# Substitutions in a minibinder against 5-carboxymethyl-2-hydroxymuconate Delta-isomerase

The target is 5-carboxymethyl-2-hydroxymuconate Delta-isomerase.

Target sequence: MPQITVDYSAELDDSFDRRGFALALHPLVAETVTTKIAACKTRFRRVEDFVAGDAAAGDAVLHISIAMLPGRSEETKARLTSSVLELAAAHLGPGPDVTVHASAETRDLDPSYDKR

Starting binder sequence: GEEEAQTDRFFRDFREFLKLAVELARELPGLSREEIEAVIKEAVKDSPKADYFVALVLKIVLRRIRVAKRRAAQ

A model of the two together, with the target as the first chain:
Amino acid sequence: MPQITVDYSAELDDSFDRRGFALALHPLVAETVTTKIAACKTRFRRVEDFVAGDAAAGDAVLHISIAMLPGRSEETKARLTSSVLELAAAHLGPGPDVTVHASAETRDLDPSYDKR
Amino acid sequence: GEEEAQTDRFFRDFREFLKLAVELARELPGLSREEIEAVIKEAVKDSPKADYFVALVLKIVLRRIRVAKRRAAQ
Repeated sequence: MPQITVDYSAELDDSFDRRGFALALHPLVAETVTTKIAACKTRFRRVEDFVAGDAAAGDAVLHISIAMLPGRSEETKARLTSSVLELAAAHLGPGPDVTVHASAETRDLDPSYDKR
Repeated sequence: GEEEAQTDRFFRDFREFLKLAVELARELPGLSREEIEAVIKEAVKDSPKADYFVALVLKIVLRRIRVAKRRAAQ
């Protein structure tokens, strides 16, 4: 059931190992929320244009959203987002001279959530 | 309980072994893949999830070494 969305700036195309990140991410999420790896699905959305603050040059975004059924404690959610950011940093290589604004969050899926 | 202790250990190992991956990529760029893998296997051997961590750390180390070599050649 984890539905994972990763927004990333075009500037990270060559420095962010997206497939490697997703394949390492799924076991981490599965361990954290006690679900099967096969239930984890990650999509990547490439951000063509990104503006941070007052438009200072050299900014990139990386944002990971993990949607799961409600019921996990705040402590568990915080451990997950912290670990996800560490994992993302480990899959960012040396790249363009940009500041990467990285963030992660969990979201509760509505109780109407269903899958096939 | 046992499940909470296992989860706590998993997160401690996760943080520790990610740091190891970064350190190894910096310190061991001259070693072969097999030599790097052997170092990693010894380092993570006591983890209940050793196979996962070997795969994770090795992939990160090799990618970081490859990227660093590419940047140095530019």

Every structure and binding outcome described here is computed, and none is measured by experiment.

## Round 1

What do F10W in the binder's first helix and L56A in its third do together?

Prediction: A large loss, and both are dropped. In the parent sequence, Phe10 rests against the target's Leu28 and Glu31, while Leu56 grazes target Ala24, Leu87 and His91. The variant cannot be placed reliably on the target. Tryptophan may be too bulky, or alanine may leave a gap, but the two effects cannot be separated.

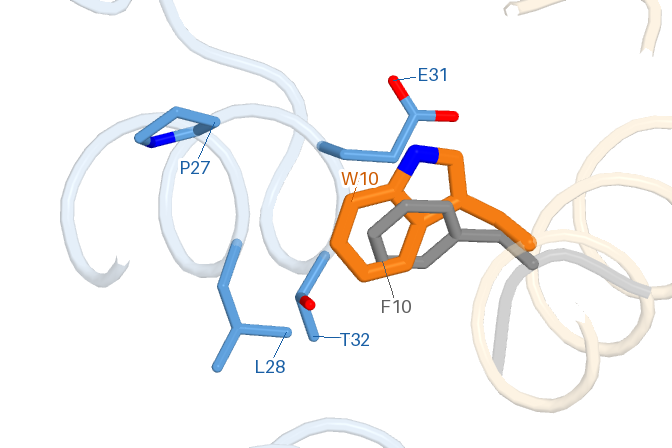
F10W near target Leu28 and Glu31, with the old side chain gray, the new one orange and target residues blue. In every panel, a dashed line is a polar contact in that particular model; some don't hold up in repeat predictions, and the text doesn't count them.

## Round 2

How does R63Y, in the third helix, affect the design?

Prediction: Modelled affinity rises sharply, and the variant becomes the parent sequence. Binder Arg63 forms a salt bridge with target Asp17 and a hydrogen bond to the backbone of target Ser15. Tyrosine gives up both bonds and lies against those same residues, suggesting that this loop suits a ring better than a flexible, charged chain. Other contacts shift too, with binder Arg15 reaching target Glu86 and binder Val22 meeting target Ala90.

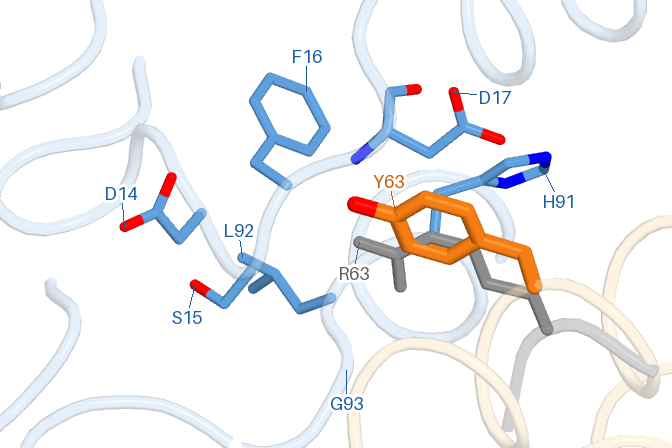
R63Y beside target Ser15, Phe16 and Asp17.

## Round 3

What follows from pairing R64I with A68L in the third helix?

Prediction: A large loss, so neither is kept. Binder Arg64 donates hydrogen bonds to the target backbone at Ala89, Ala90 and Leu92, where a helix ends, while binder Ala68 only brushes target Pro94. No dependable complex emerges for the variant. Isoleucine's side chain cannot make those bonds, which is a plausible cause, though the added leucine could also crowd the loop.

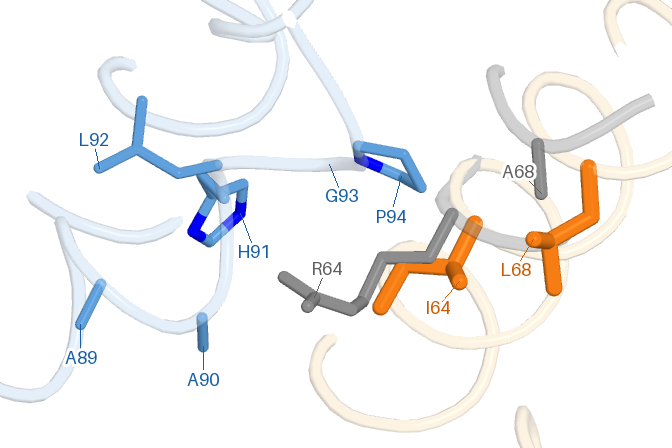
R64I and A68L alongside the target stretch from Ala89 to Pro94.

## Round 4

How does the single substitution R64P fare?

Prediction: Computed affinity falls steeply, and the binder keeps Arg64. The variant has no convincing bound arrangement. Proline cannot replace arginine's hydrogen bonds to the target backbone, and it also tends to disrupt helices, so the loss may reflect both missing contacts and a distorted third helix.

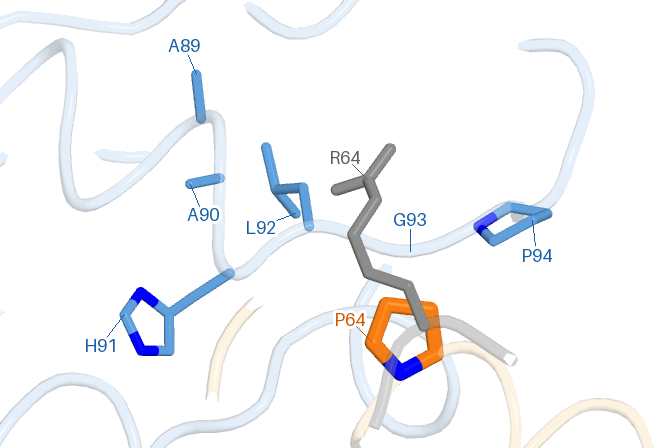
R64P laid onto the parent's pose, near target Ala89, Ala90 and Leu92.

## Round 5

What does E3R, a charge reversal early in the first helix, do?

Prediction: A gain, and Arg3 joins the parent sequence. Binder Glu3 has no steady partner on the target, and arginine only skims target Thr34. Elsewhere, binder Phe10 and Phe11 pick up contact with target Leu28, and binder Tyr52 gains a backbone hydrogen bond to target Ala24, while binder Arg64 loses its bond to target Ala89. The benefit may come from this reseating, since the direct contact explains little.

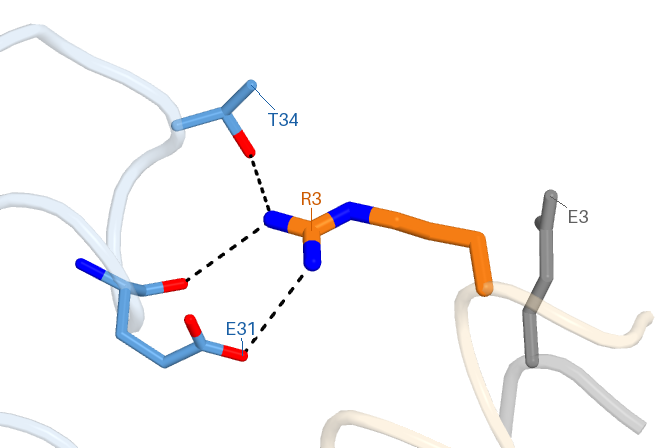
E3R with target Glu31 and Thr34.

## Round 6

What happens with Y52I in the third helix?

Prediction: The substitution brings a large loss and is discarded. Binder Tyr52 sits against target Pro27 and hydrogen-bonds to the backbone of target Ala24. With isoleucine, the binder's placement becomes uncertain. This site probably needs tyrosine's reach, flat ring or hydroxyl, none of which isoleucine offers.

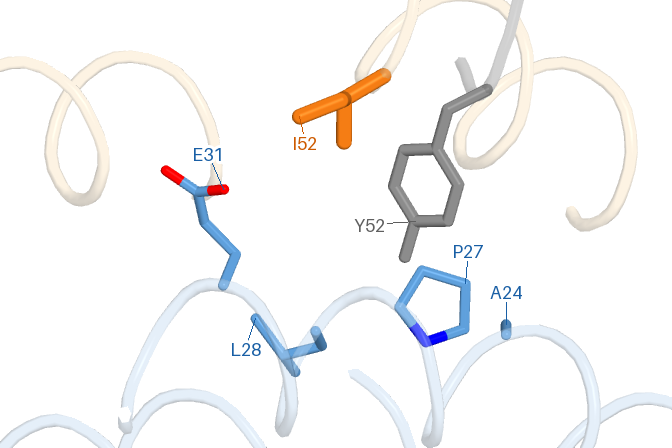
Y52I near target Ala24 and Pro27.

## Round 7

How does the design respond to F10M alone?

Prediction: Expected affinity drops a long way, and the binder retains Phe10. Its ring covers target Leu28 and Glu31, whereas the methionine variant finds no reliable position. Both side chains are hydrophobic, so the shape and rigidity of phenylalanine appear to matter at this point on the first helix.

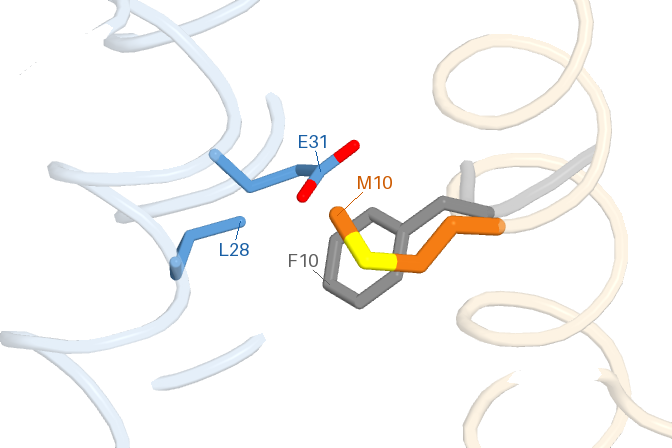
F10M superimposed on the parent's pose, with target Leu28 and Glu31.

## Round 8

What is the effect of shortening a third-helix side chain with L56V?

Prediction: Modelled affinity rises, and Val56 is carried forward. Binder Leu56 makes only glancing contact with target Ala24, Leu87 and His91. Valine settles against Ala24, and binder Arg64 recovers its hydrogen bond to target Ala89. A somewhat smaller hydrophobic group may let the two surfaces fit more closely.

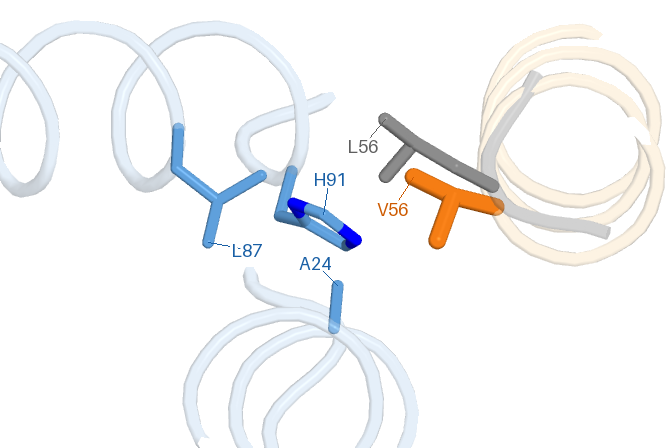
L56V among target Ala24, Leu87 and His91.

## Round 9

What do K59N and Y63F, a turn apart on the third helix, do together?

Prediction: A gain, and both enter the parent sequence. Binder Lys59 forms a salt bridge with target Asp17 and touches target Gly20; asparagine replaces these contacts with a hydrogen bond to Asp17. Binder Phe63 covers target Ser15, Phe16 and Asp17 just as tyrosine does, so the hydroxyl seems dispensable. The contacts do not reveal which substitution supplies the gain.

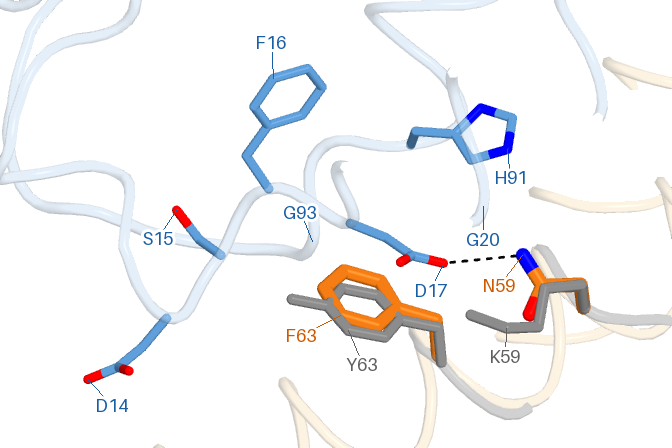
K59N and Y63F facing target Ser15, Phe16, Asp17 and Gly20.

## Round 10

What comes of L31K in a binder loop?

Prediction: Essentially no change, and the parent sequence stays as it is. Neither leucine nor lysine at this position makes lasting contact with the target, which probably explains why exchanging a hydrophobic group for a charge matters so little.

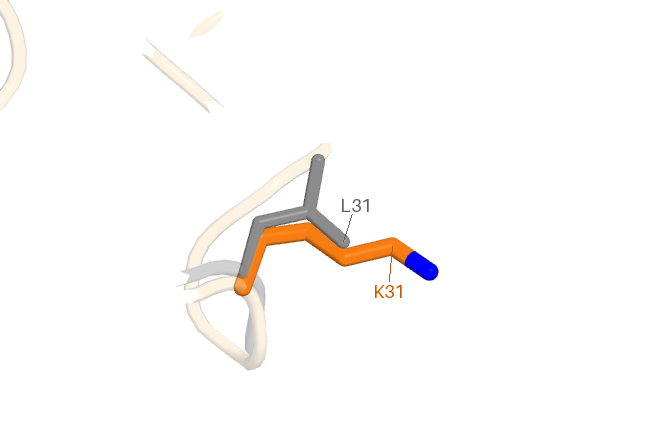
L31K, with no target residue close enough to be drawn.

## Round 11

How does R71V, near the end of the third helix, compare with the parent sequence?

Prediction: Computed affinity holds about level, and the substitution is not adopted. Binder Arg71 touches target Gly95 and hydrogen-bonds to its backbone, while valine merely grazes target Pro94. That bond apparently contributes little, perhaps because water competes for it at the edge of the interface.

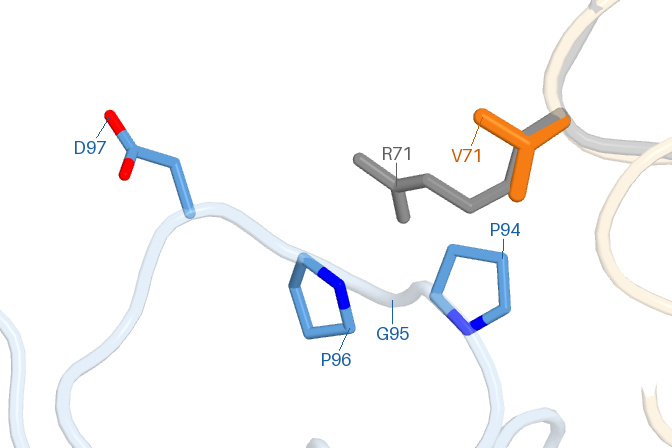
R71V beside target Pro94, Gly95 and Pro96.

## Round 12

What results when F10L is combined with F63P?

Prediction: A large loss, leaving both phenylalanines in place. In the parent sequence, Phe10 meets target Leu28 and Glu31, and Phe63 covers the target loop from Ser15 to Asp17. The variant yields no trustworthy complex. Removing either ring could be responsible, as could putting proline into the third helix.

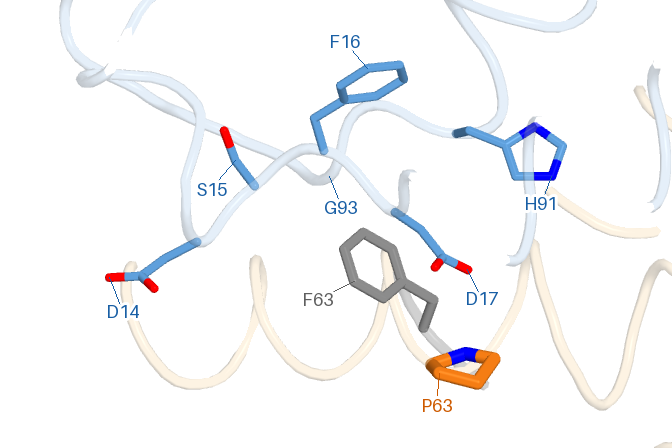
F63P laid onto the parent's pose, near target Ser15, Phe16 and Asp17.

## Round 13

What does exchanging isomers with I60L do in the third helix?

Prediction: Expected affinity falls, so the binder keeps Ile60. Both side chains lie against target Ala90 and His91, but with leucine, binder Arg64 loses its hydrogen bond to target Ala89. That bond also disappears during the gain in round 5, so it is an incomplete explanation. Isoleucine's branching may simply fit this surface better.

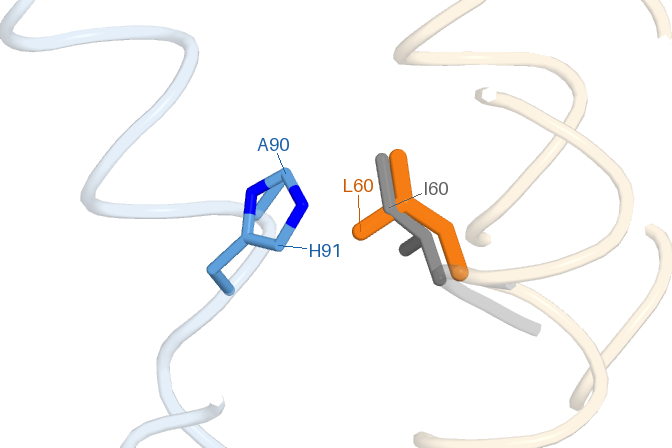
I60L against target Ala90 and His91.

## Round 14

What happens when N59R returns a positive charge to this third-helix position?

Prediction: No appreciable change, and the binder's Asn59 stays. Arginine turns the hydrogen bond with target Asp17 into a salt bridge and touches target Gly20, while binder Thr7 gains a hydrogen bond to target Glu31. However, the new charge also sits near target Arg19, and repulsion may offset the added contacts.

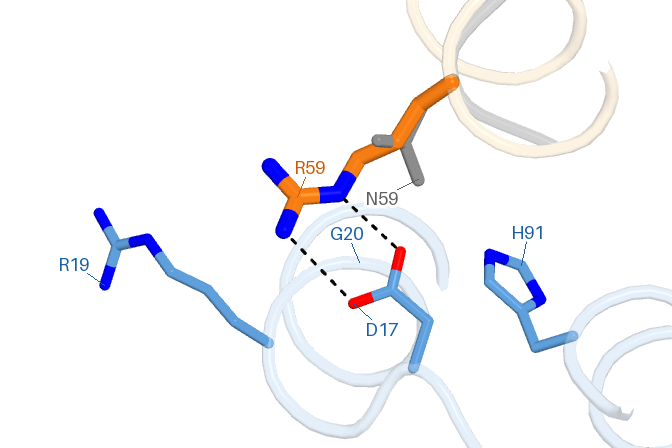
N59R with target Asp17, Arg19 and Gly20.

## Round 15

How do F10I and F14D, both in the first helix, fare together?

Prediction: Modelled affinity falls sharply, and the pair is set aside. At binder position 10, isoleucine loses the ring's contacts with target Leu28 and Glu31. Binder Phe14 nestles among target Leu28, Ser83 and Leu87, whereas aspartate scarcely reaches Leu28. Lost packing and a charge facing a largely hydrophobic patch are both likely costs, though each substitution's share is unknown.

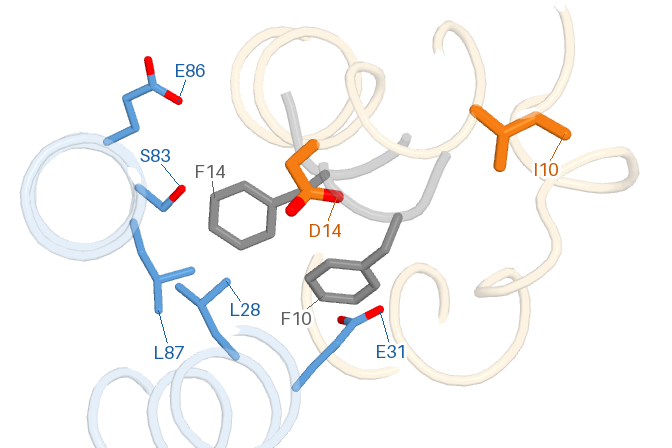
F10I and F14D near target Leu28, Glu31, Ser83 and Leu87.

## Round 16

What is the combined effect of F63M and R71K in the third helix?

Prediction: Little change, so the parent sequence stands. Binder Met63 keeps phenylalanine's contact with target Asp17 but trades target Ser15 and Phe16 for His91. Binder Lys71 preserves the backbone bond to target Gly95 and leans on target Pro94. Binder Val67 also reaches target Ser15, and such new contacts may compensate for the missing ring.

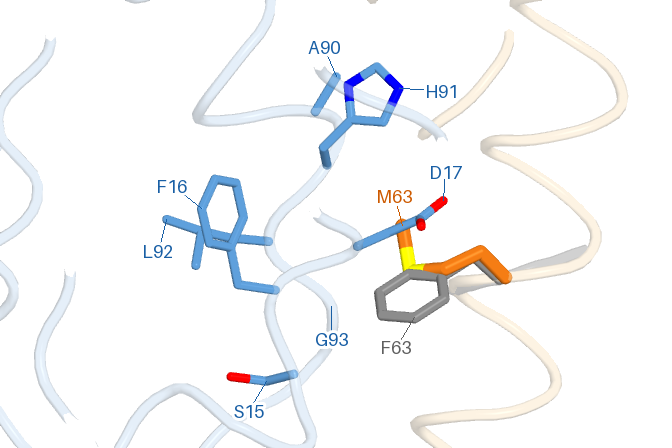
F63M among target Ser15, Phe16, Asp17 and His91.

## Round 17

What do F63L and R71E do at those same positions?

Prediction: A loss, and neither is retained. Like methionine, binder Leu63 touches target Asp17 and His91 and leaves target Ser15 and Phe16. Binder Glu71 still meets target Gly95 but lacks arginine's hydrogen bond. Round 11 suggests that bond is expendable, so leucine's shape or glutamate's negative charge is the likelier cause.

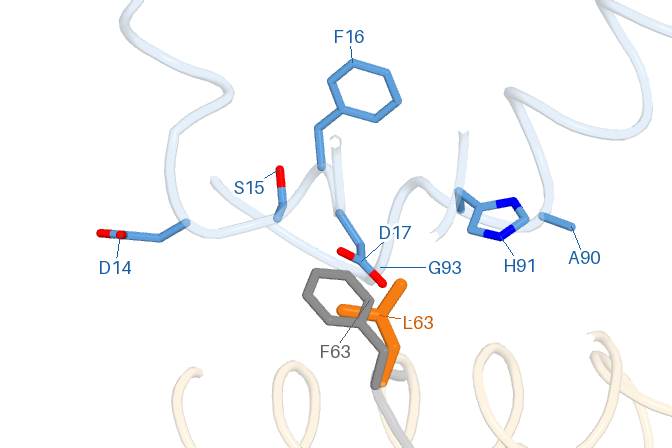
F63L near target Ser15, Phe16, Asp17 and His91.

## What the target wants from a binder

The best design overall is the one from round 9. It carries E3R, L56V, K59N and R63F relative to the start, with a large predicted gain and a confidently modelled interface.

Final binder sequence: GEREAQTDRFFRDFREFLKLAVELARELPGLSREEIEAVIKEAVKDSPKADYFVAVVLNIVLFRIRVAKRRAAQ

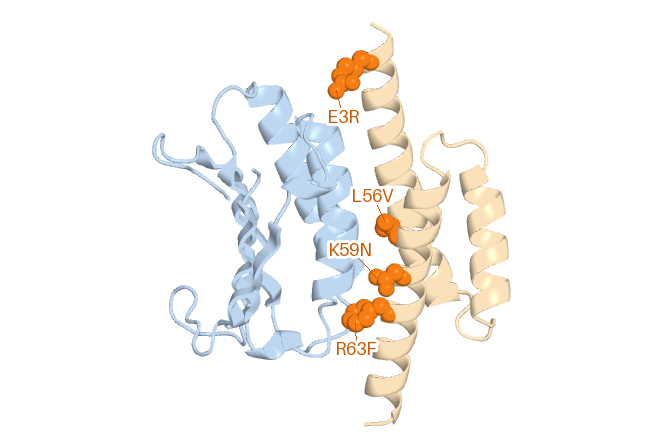
The whole final complex, with the target pale blue, the binder pale orange and side chains that differ from the start as orange spheres.

On the binder's first helix, the predictions favor a hydrophobic face of Phe10, Phe11, Phe14 and Leu18 over the target patch around Leu28, Ser83 and Leu87. Phe10 has the most direct support, since even methionine brings a large predicted loss. Salt bridges from binder Asp8 and Arg15 to target Arg79 and Glu86 flank this face, though neither is tested by substitution. Arginine is preferred to glutamate at binder position 3.

On the third helix, the predictions favor Tyr52 and a compact Val56 at target Ala24, Ile60 against target Ala90 and His91, and Arg64 bonding to the backbone where that target helix ends. Binder position 63 suits an aromatic ring over target Ser15 to Asp17, with methionine tolerated alongside R71K. Binder position 59 accepts asparagine or arginine as a partner for target Asp17, and binder positions 31 and 71 allow some variation.

The predictions argue against removing the first helix's rings, trading the binder's Tyr52 or Arg64 for side chains that cannot hydrogen-bond, and placing proline in the third helix. They also give no reason to add salt bridges at the expense of close packing, where even a swap of isoleucine for leucine can change predicted affinity.